# Fitting a nanobody to a helical face of bacterial acylphosphatase

This site on a bacterial acylphosphatase posed a problem of mixed chemistry. Two helices and their neighboring loops placed aromatic rings beside acidic and basic side chains, so a binder had to cover the rings without burying an unpaired charge. All structures and binding effects described here were computed, not measured.

Target sequence: MHIARYFLISGRVQGVGYRYFAMRAANHYQLSGYVRNLISGQVEIIVEGQREAIEGFKKELAAGPYHAQVVQLEEKVLEISGRYQGFRIDY

Starting nanobody sequence: QVQLVESGGGLVQAGGSLRLSCAASGITVSTYLMAWYRQDPGKQRALVARIFSDGFIIYDDSVKGRFTISRDNAKNTVHLQMNSLKPEDTAVYYCNAVNLRTGPDYWGQGTQVTVSS

A model of the two together, with the target as the first chain:
Amino acid sequence: MHIARYFLISGRVQGVGYRYFAMRAANHYQLSGYVRNLISGQVEIIVEGQREAIEGFKKELAAGPYHAQVVQLEEKVLEISGRYQGFRIDY
Amino acid sequence: QVQLVESGGGLVQAGGSLRLSCAASGITVSTYLMAWYRQDPGKQRALVARIFSDGFIIYDDSVKGRFTISRDNAKNTVHLQMNSLKPEDTAVYYCNAVNLRTGPDYWGQGTQVTVSS
């Protein structure tokens, strides 16, 4: 089932390779969307793809790369837009 | 040092079966993204199947229903059961390991699969 999700990640998640980690994970899970840093210090992610792949990706986001400390991961259901080709870091 | 060693390749008639094995040392297959890729002469390696640490599996459409990837954590080994083989499945098959948090991807030396008509 093809779905869309928004994730908001809080903690020590900027300047620790989180966006690159997220992009690598998304590519291996064959997900589309983007990741970017927010001025708040949080990381924002939109993904579209298979439900089971997004569930595995969410577990990777909660764990994060070695130097990150994820304190909170918030999730919102989105409607599929179909507008993303691949997964990119958006600056 | 990381080592991936493939075995189980060979010559088989169309419709037959082979079971490929990838024995890993220096990494733990349960915590890596493990995959089988194939390479045709003059082409780039292409994904055949991937198994994720949580058990999620991706197959290339051309092998769905015929190939099964599996992981034996106790033996630190990954397998590819190849059934209903076709001449088009002829290629060198490579084991691949990825950790999303660290370092380089790892590759085995490959094992030849040849499917005769």

Numbering ran sequentially along each chain, without an antibody scheme. Every substitution was in the binder, and each mutant was built from the best design so far.

## Mutant 1

The substitutions were L to E at position 100 and R to F at position 101, in CDR3. L100 had contacted target F21, R24, A25, H28 and E60, while R101 had met target F21 and G64 and formed a salt bridge with E60. Predicted association was strongly disfavored relative to the starting design. No reliable pose emerged, perhaps because an acid now faced target E60 and the salt bridge partner was gone.

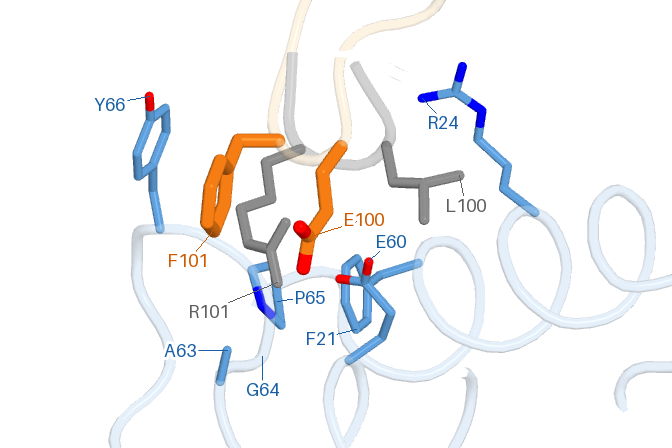
E100 and F101 are overlaid on the earlier pose (old side chains gray, new orange) beside target F21, R24 and E60 (blue). Throughout, dashed lines are the polar contacts of just the one model drawn; some don't hold up in repeat predictions, and the text doesn't count them.

## Mutant 2

This mutant combined L to Y at position 33 in CDR1 with I to L at position 58 in CDR2. L33 had rested against target H28, and I58 against target Y29 and Q30. In the calculations, the pair appeared to boost binding and was kept. Both positions retained their contacts, and Y33 added a hydrogen bond to target E60, although binder N99 lost its backbone bond to target R24. Either substitution could have supplied the gain.

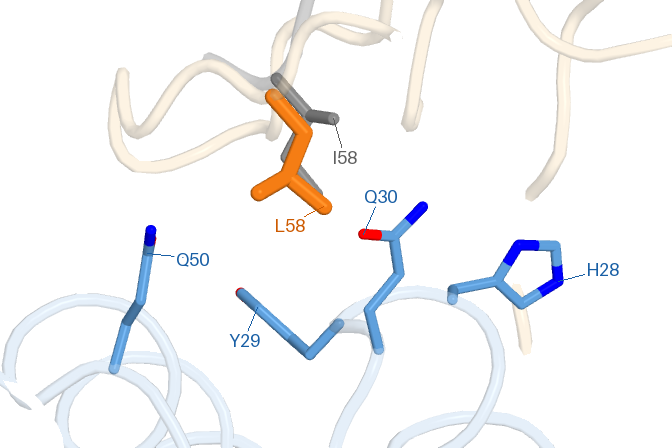
I to L at position 58 is shown beside target Y29 and Q30.

## Mutant 3

Next came F to E at position 52 and L to F at position 100. F52 had covered target H28 and Y29, and L100 had touched target F21, R24, A25 and E60. Per the model, the pair probably impaired recognition severely. The binder could not be placed confidently, and trading a ring for a carboxylate beside two target rings was a plausible cause.

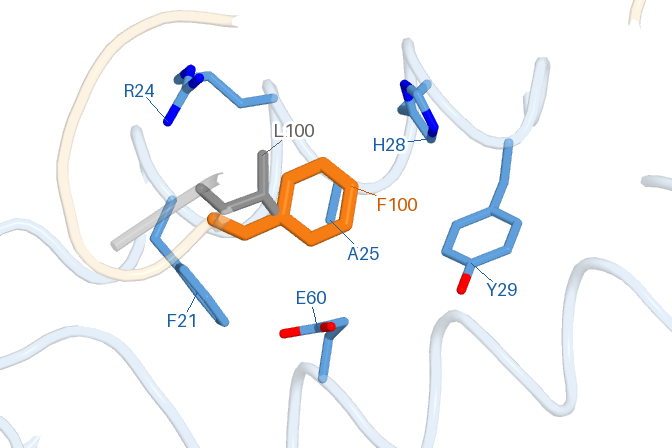
L to F at position 100 is shown among target F21, R24, A25 and H28.

## Mutant 4

The substitutions were D to L at position 54, L to T at position 58 and V to E at position 98. D54 had grazed target Y29, G56 and K59, L58 had met target Y29 and Q30, and V98 target H28. This mutant seemed, in the prediction, to bind far less strongly than the best design so far. It had no dependable pose, possibly because E98 brought a charge into a packed spot.

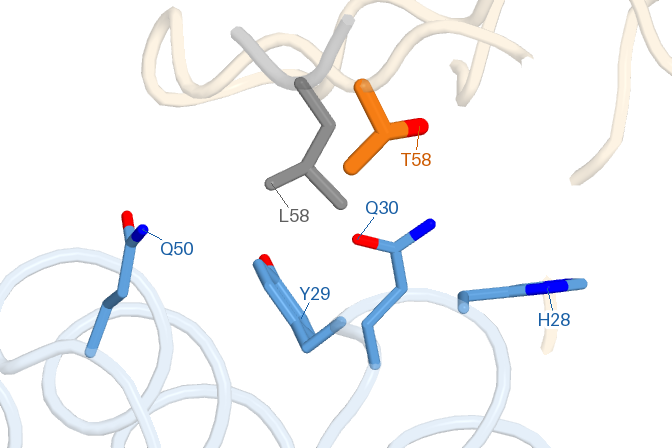
L to T at position 58 appears beside target Y29 and Q30.

## Mutant 5

This mutant carried Y to R at position 33, L to V at position 58 and D to K at position 105. Y33 had contacted target H28 and E60, L58 target Y29 and Q30, and D105 had paired with target R24. The computed estimate was that binding weakened greatly. No convincing pose was found, though repulsion between K105 and target R24 may have contributed.

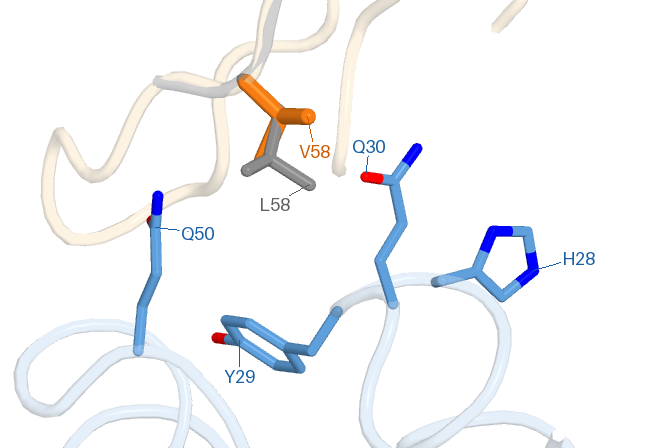
L to V at position 58 is overlaid on the earlier pose near target Y29 and Q30.

## Mutant 6

Three rings changed: Y to F at position 33, F to P at position 52 and F to Y at position 56. Y33 had met target H28 and E60, F52 target H28 and Y29, and F56 target Y29, E52 and A53. Modelled association was heavily disfavored relative to the best design so far. Y56 kept its partners and F33 lost the hydrogen bond, while P52 only brushed target Y29. Losing the ring at position 52 was the likeliest cost.

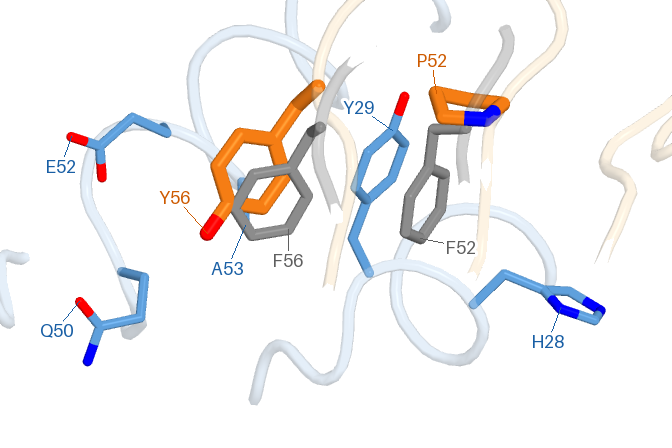
The new P52 and Y56 are shown with target H28, Y29, E52 and A53.

## Mutant 7

Here D to T at position 54 accompanied F to Y at position 56. D54 had skimmed target Y29, G56 and K59, and F56 had lain against target Y29, E52 and A53. The pair appeared to boost predicted binding and was carried forward. Both positions kept the same partners, so the contacts did not explain the gain. The result did suggest that Y56 had not been the main liability in mutant 6.

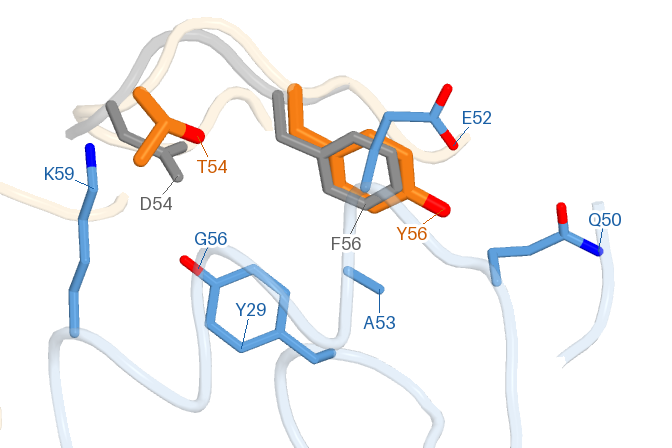
The new T54 and Y56 appear with target Y29, E52, A53, G56 and K59.

## Mutant 8

The substitutions were R to G at position 50 and T to A at position 54. R50 had leaned on target H28, while T54 had made only glancing contact with target Y29, G56 and K59. Per the model, recognition probably suffered badly. There was no trustworthy pose. Glycine may have both uncovered target H28 and loosened the strand supporting CDR2.

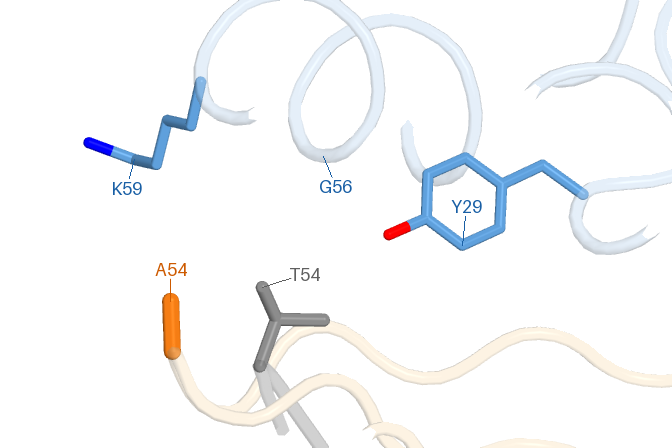
T to A at position 54 is shown near target Y29, G56 and K59.

## Mutant 9

This mutant combined T to I at position 31, Y to A at position 33 and T to S at position 102. Neither threonine had a steady partner, whereas Y33 had contacted target H28 and hydrogen-bonded to target E60. The mutant seemed, by computation, to bind more strongly than the best design so far, and replaced it.

I31 and A33 made no lasting contact, but S102 reached target Y66, and binder T54 gained a hydrogen bond to target Y29 and packing against G56 and K59. Removing the bulky tyrosine may have let CDR2 settle differently, although binder R50, L58 and L100 each lost a contact.

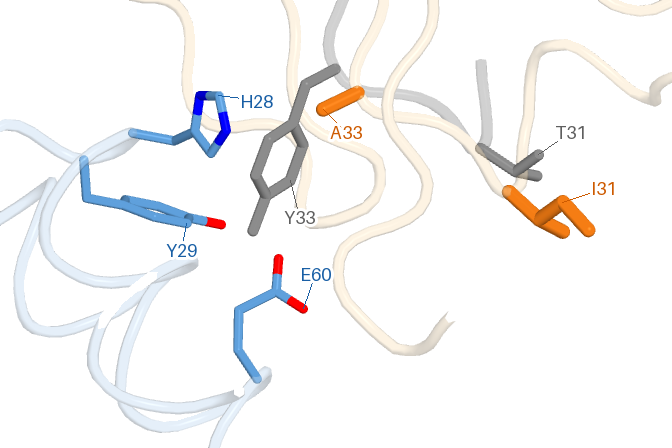
The new I31 and A33 are shown with target H28, Y29 and E60.

## Mutant 10

Next were Y to L at position 56 and G to A at position 103. Y56 had spanned target Y29, E52 and A53, and G103 had grazed target R24. Binding was expected to weaken sharply. L56 missed target A53, A103 had no steady partner, and binder T54 lost its recent gains. Leucine was perhaps too small to hold this part of CDR2 in place.

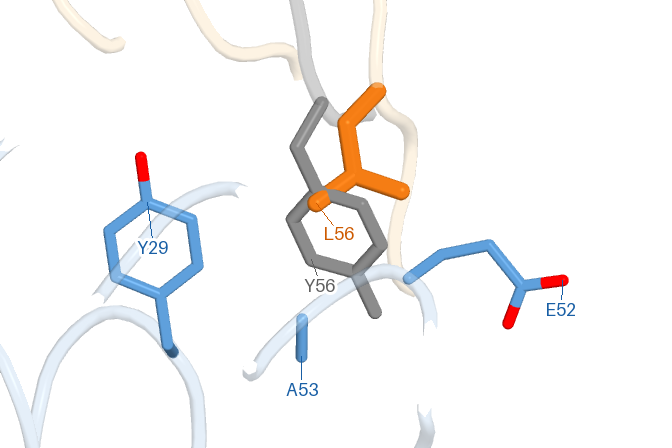
Y to L at position 56 appears against target Y29, E52 and A53.

## Mutant 11

The substitutions were P to A at position 104 and D to E at position 105. P104 had no regular partner, while D105 had formed a salt bridge with target R24. Predicted association was favored over the best design so far, and both were kept. Neither new residue held a target contact, so the salt bridge was lost, and binder R50 traded a hydrogen bond to target H28 for packing. These changes did not readily explain the improvement.

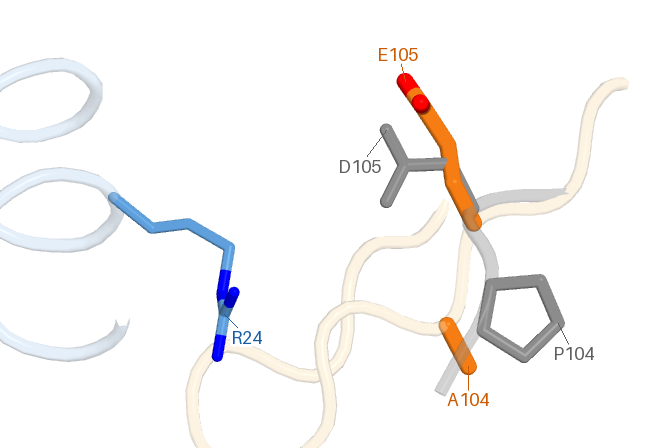
The new A104 and E105 are shown with target R24.

## Mutant 12

This mutant paired Y to L at position 56 with R to M at position 101. Y56 had covered target Y29, E52 and A53. R101 had by now been hydrogen-bonding to the backbone of target A63 and G64 and resting on A63 and Y66. In the calculations, the pair appeared to compromise binding severely. L56 kept only target Y29. M101 met target R24, P65 and Y66, but its side chain could not donate hydrogen bonds to the loop. Both losses plausibly mattered.

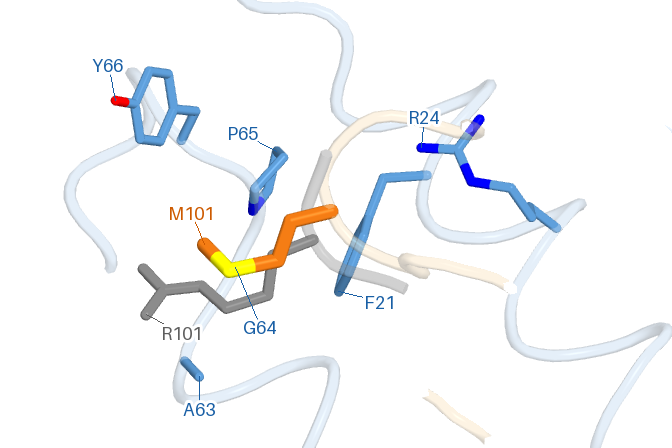
R to M at position 101 appears beside target A63, G64, P65 and Y66.

## Mutant 13

The substitutions were R to G at position 50, S to E at position 53 and R to W at position 101. R50 had touched target H28, S53 had brushed target E60, and R101 had held target A63, G64 and Y66. Per the model, recognition was probably greatly impaired. No pose was reliable. Removing two arginines while adding an acid near target E60 may have spoiled the charge match.

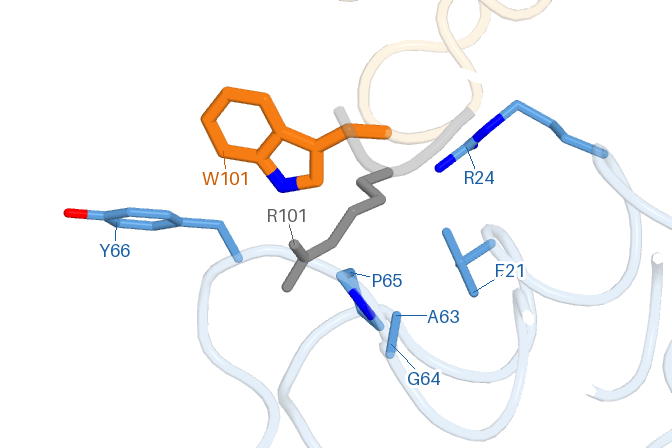
R to W at position 101 is shown near target A63, G64 and Y66.

## Mutant 14

Here R to L at position 101 joined S to T at position 102. Both old residues had contacted target Y66, and R101 had bonded to target A63 and G64. The modelled mutant seemed to bind much less strongly than the best design so far. L101 instead met target F21 and R24, and T102 scarcely reached target R24. Binder N99 also lost its hydrogen bond to target Y66, suggesting that CDR3 had let go of that loop.

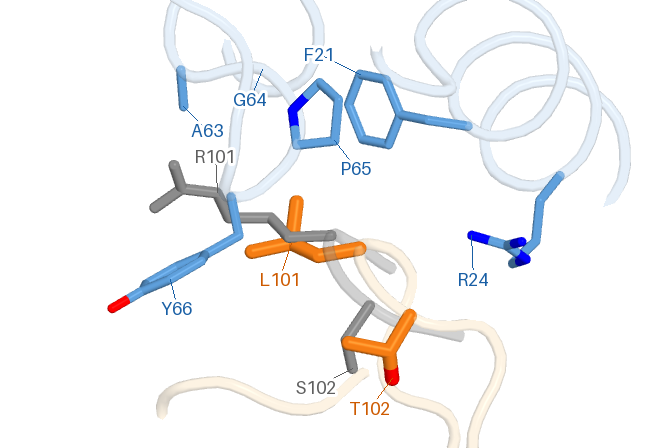
The new L101 and T102 appear with target F21, R24 and Y66.

## Mutant 15

This mutant carried T to P at position 54 and L to F at positions 58 and 100. T54 had bonded to target Y29 and touched G56, K59 and E60. L58 had met target Y29 and Q30, and L100 target R24, A25 and H28. The prediction was that binding weakened. F100 reached more of the target, but P54 and F58 both lost target Y29, which may have outweighed the added packing.

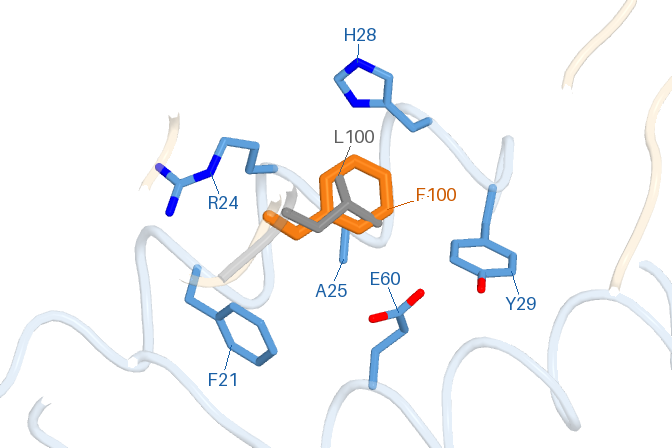
L to F at position 100 is shown among target F21, A25, H28, Y29 and E60.

## Mutant 16

The substitutions were T to R at position 54 and Y to R at position 56. T54 had contacted target Y29, G56, K59 and E60, and Y56 target Y29, E52 and A53. Computed association was strongly disfavored relative to the best design so far. No credible pose remained. Despite the nearby acids, two long cations may have crowded the site and repelled target K59.

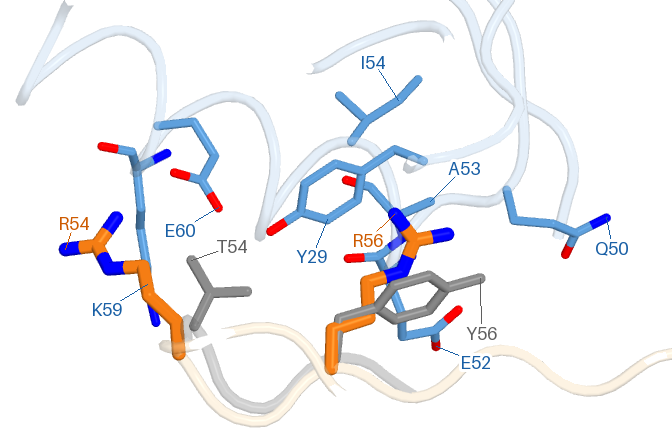
The new R54 and R56 are overlaid on the earlier pose near target Y29, E52 and K59.

## Mutant 17

This mutant combined F to Y at position 52, V to A at position 98 and N to S at position 99. F52 had covered target H28 and Y29, V98 had skimmed target H28, and N99 had packed and hydrogen-bonded with target Y66. The trio appeared to compromise predicted binding heavily. Y52 added a bond to the backbone of target H28, but S99 only grazed target R24 and Y66. The weaker hold on Y66 was one possible cause.

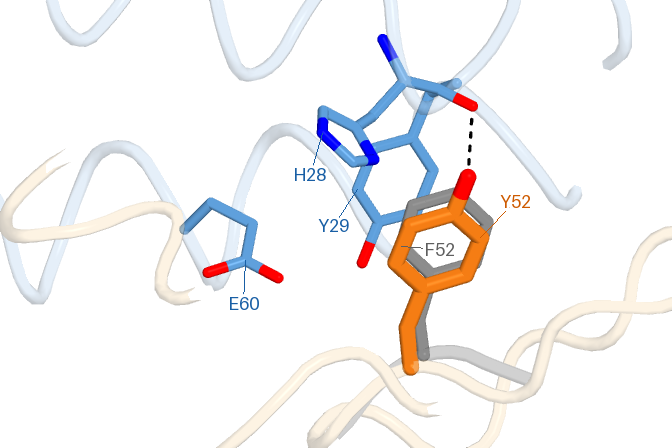
F to Y at position 52 appears beside target H28, Y29 and E60.

## Mutant 18

The substitutions were F to S at position 52 and L to F at position 100. F52 had lain on target H28 and Y29, and L100 had met target R24, A25 and H28. Per the model, the pair probably impaired recognition greatly. S52 hydrogen-bonded to target Y29 but lost H28, and binder T54 lost target G56 and E60. The broader contacts of F100 apparently could not make up for the missing ring.

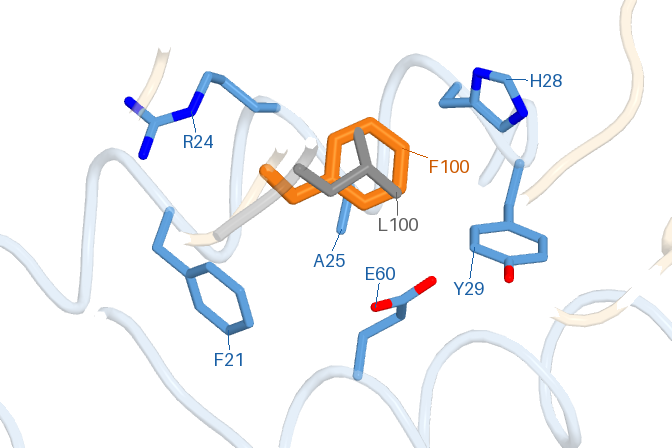
L to F at position 100 appears among target F21, R24, A25, H28 and E60.

## What the predictions favored

Mutant 11 was the best design overall, with a confidently modelled interface and far better predicted binding than the start. It had accumulated I31, A33, T54, Y56, L58, S102, A104 and E105.

Final sequence: QVQLVESGGGLVQAGGSLRLSCAASGITVSIYAMAWYRQDPGKQRALVARIFSTGYILYDDSVKGRFTISRDNAKNTVHLQMNSLKPEDTAVYYCNAVNLRSGAEYWGQGTQVTVSS

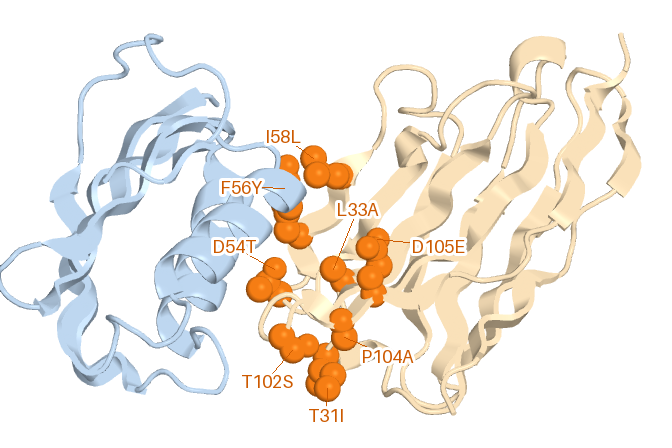
The whole final complex shows the target in pale blue, the binder in pale orange and the substituted side chains as orange spheres.

Because substitutions always came in groups, preferences at single positions remained inferences. In CDR2, the predictions favored surrounding target H28 and Y29 with R50, aromatic rings at positions 52 and 56, a small hydrogen-bonding residue at 54 and leucine at 58. In CDR3, they favored L100 against target A25 and H28, with polar N99, R101 and S102 holding the target loop from A63 to Y66. Arginine seemed suited there because it could bond to the loop's backbone.

Neither a large side chain at binder position 33 nor a salt bridge from 105 appeared necessary, and extra contacts from F100 never accompanied a gain. The predictions disfavored mutants that removed the CDR2 rings, replaced R50 or R101, or introduced acids at 52, 98 or 100 or arginines at 54 and 56.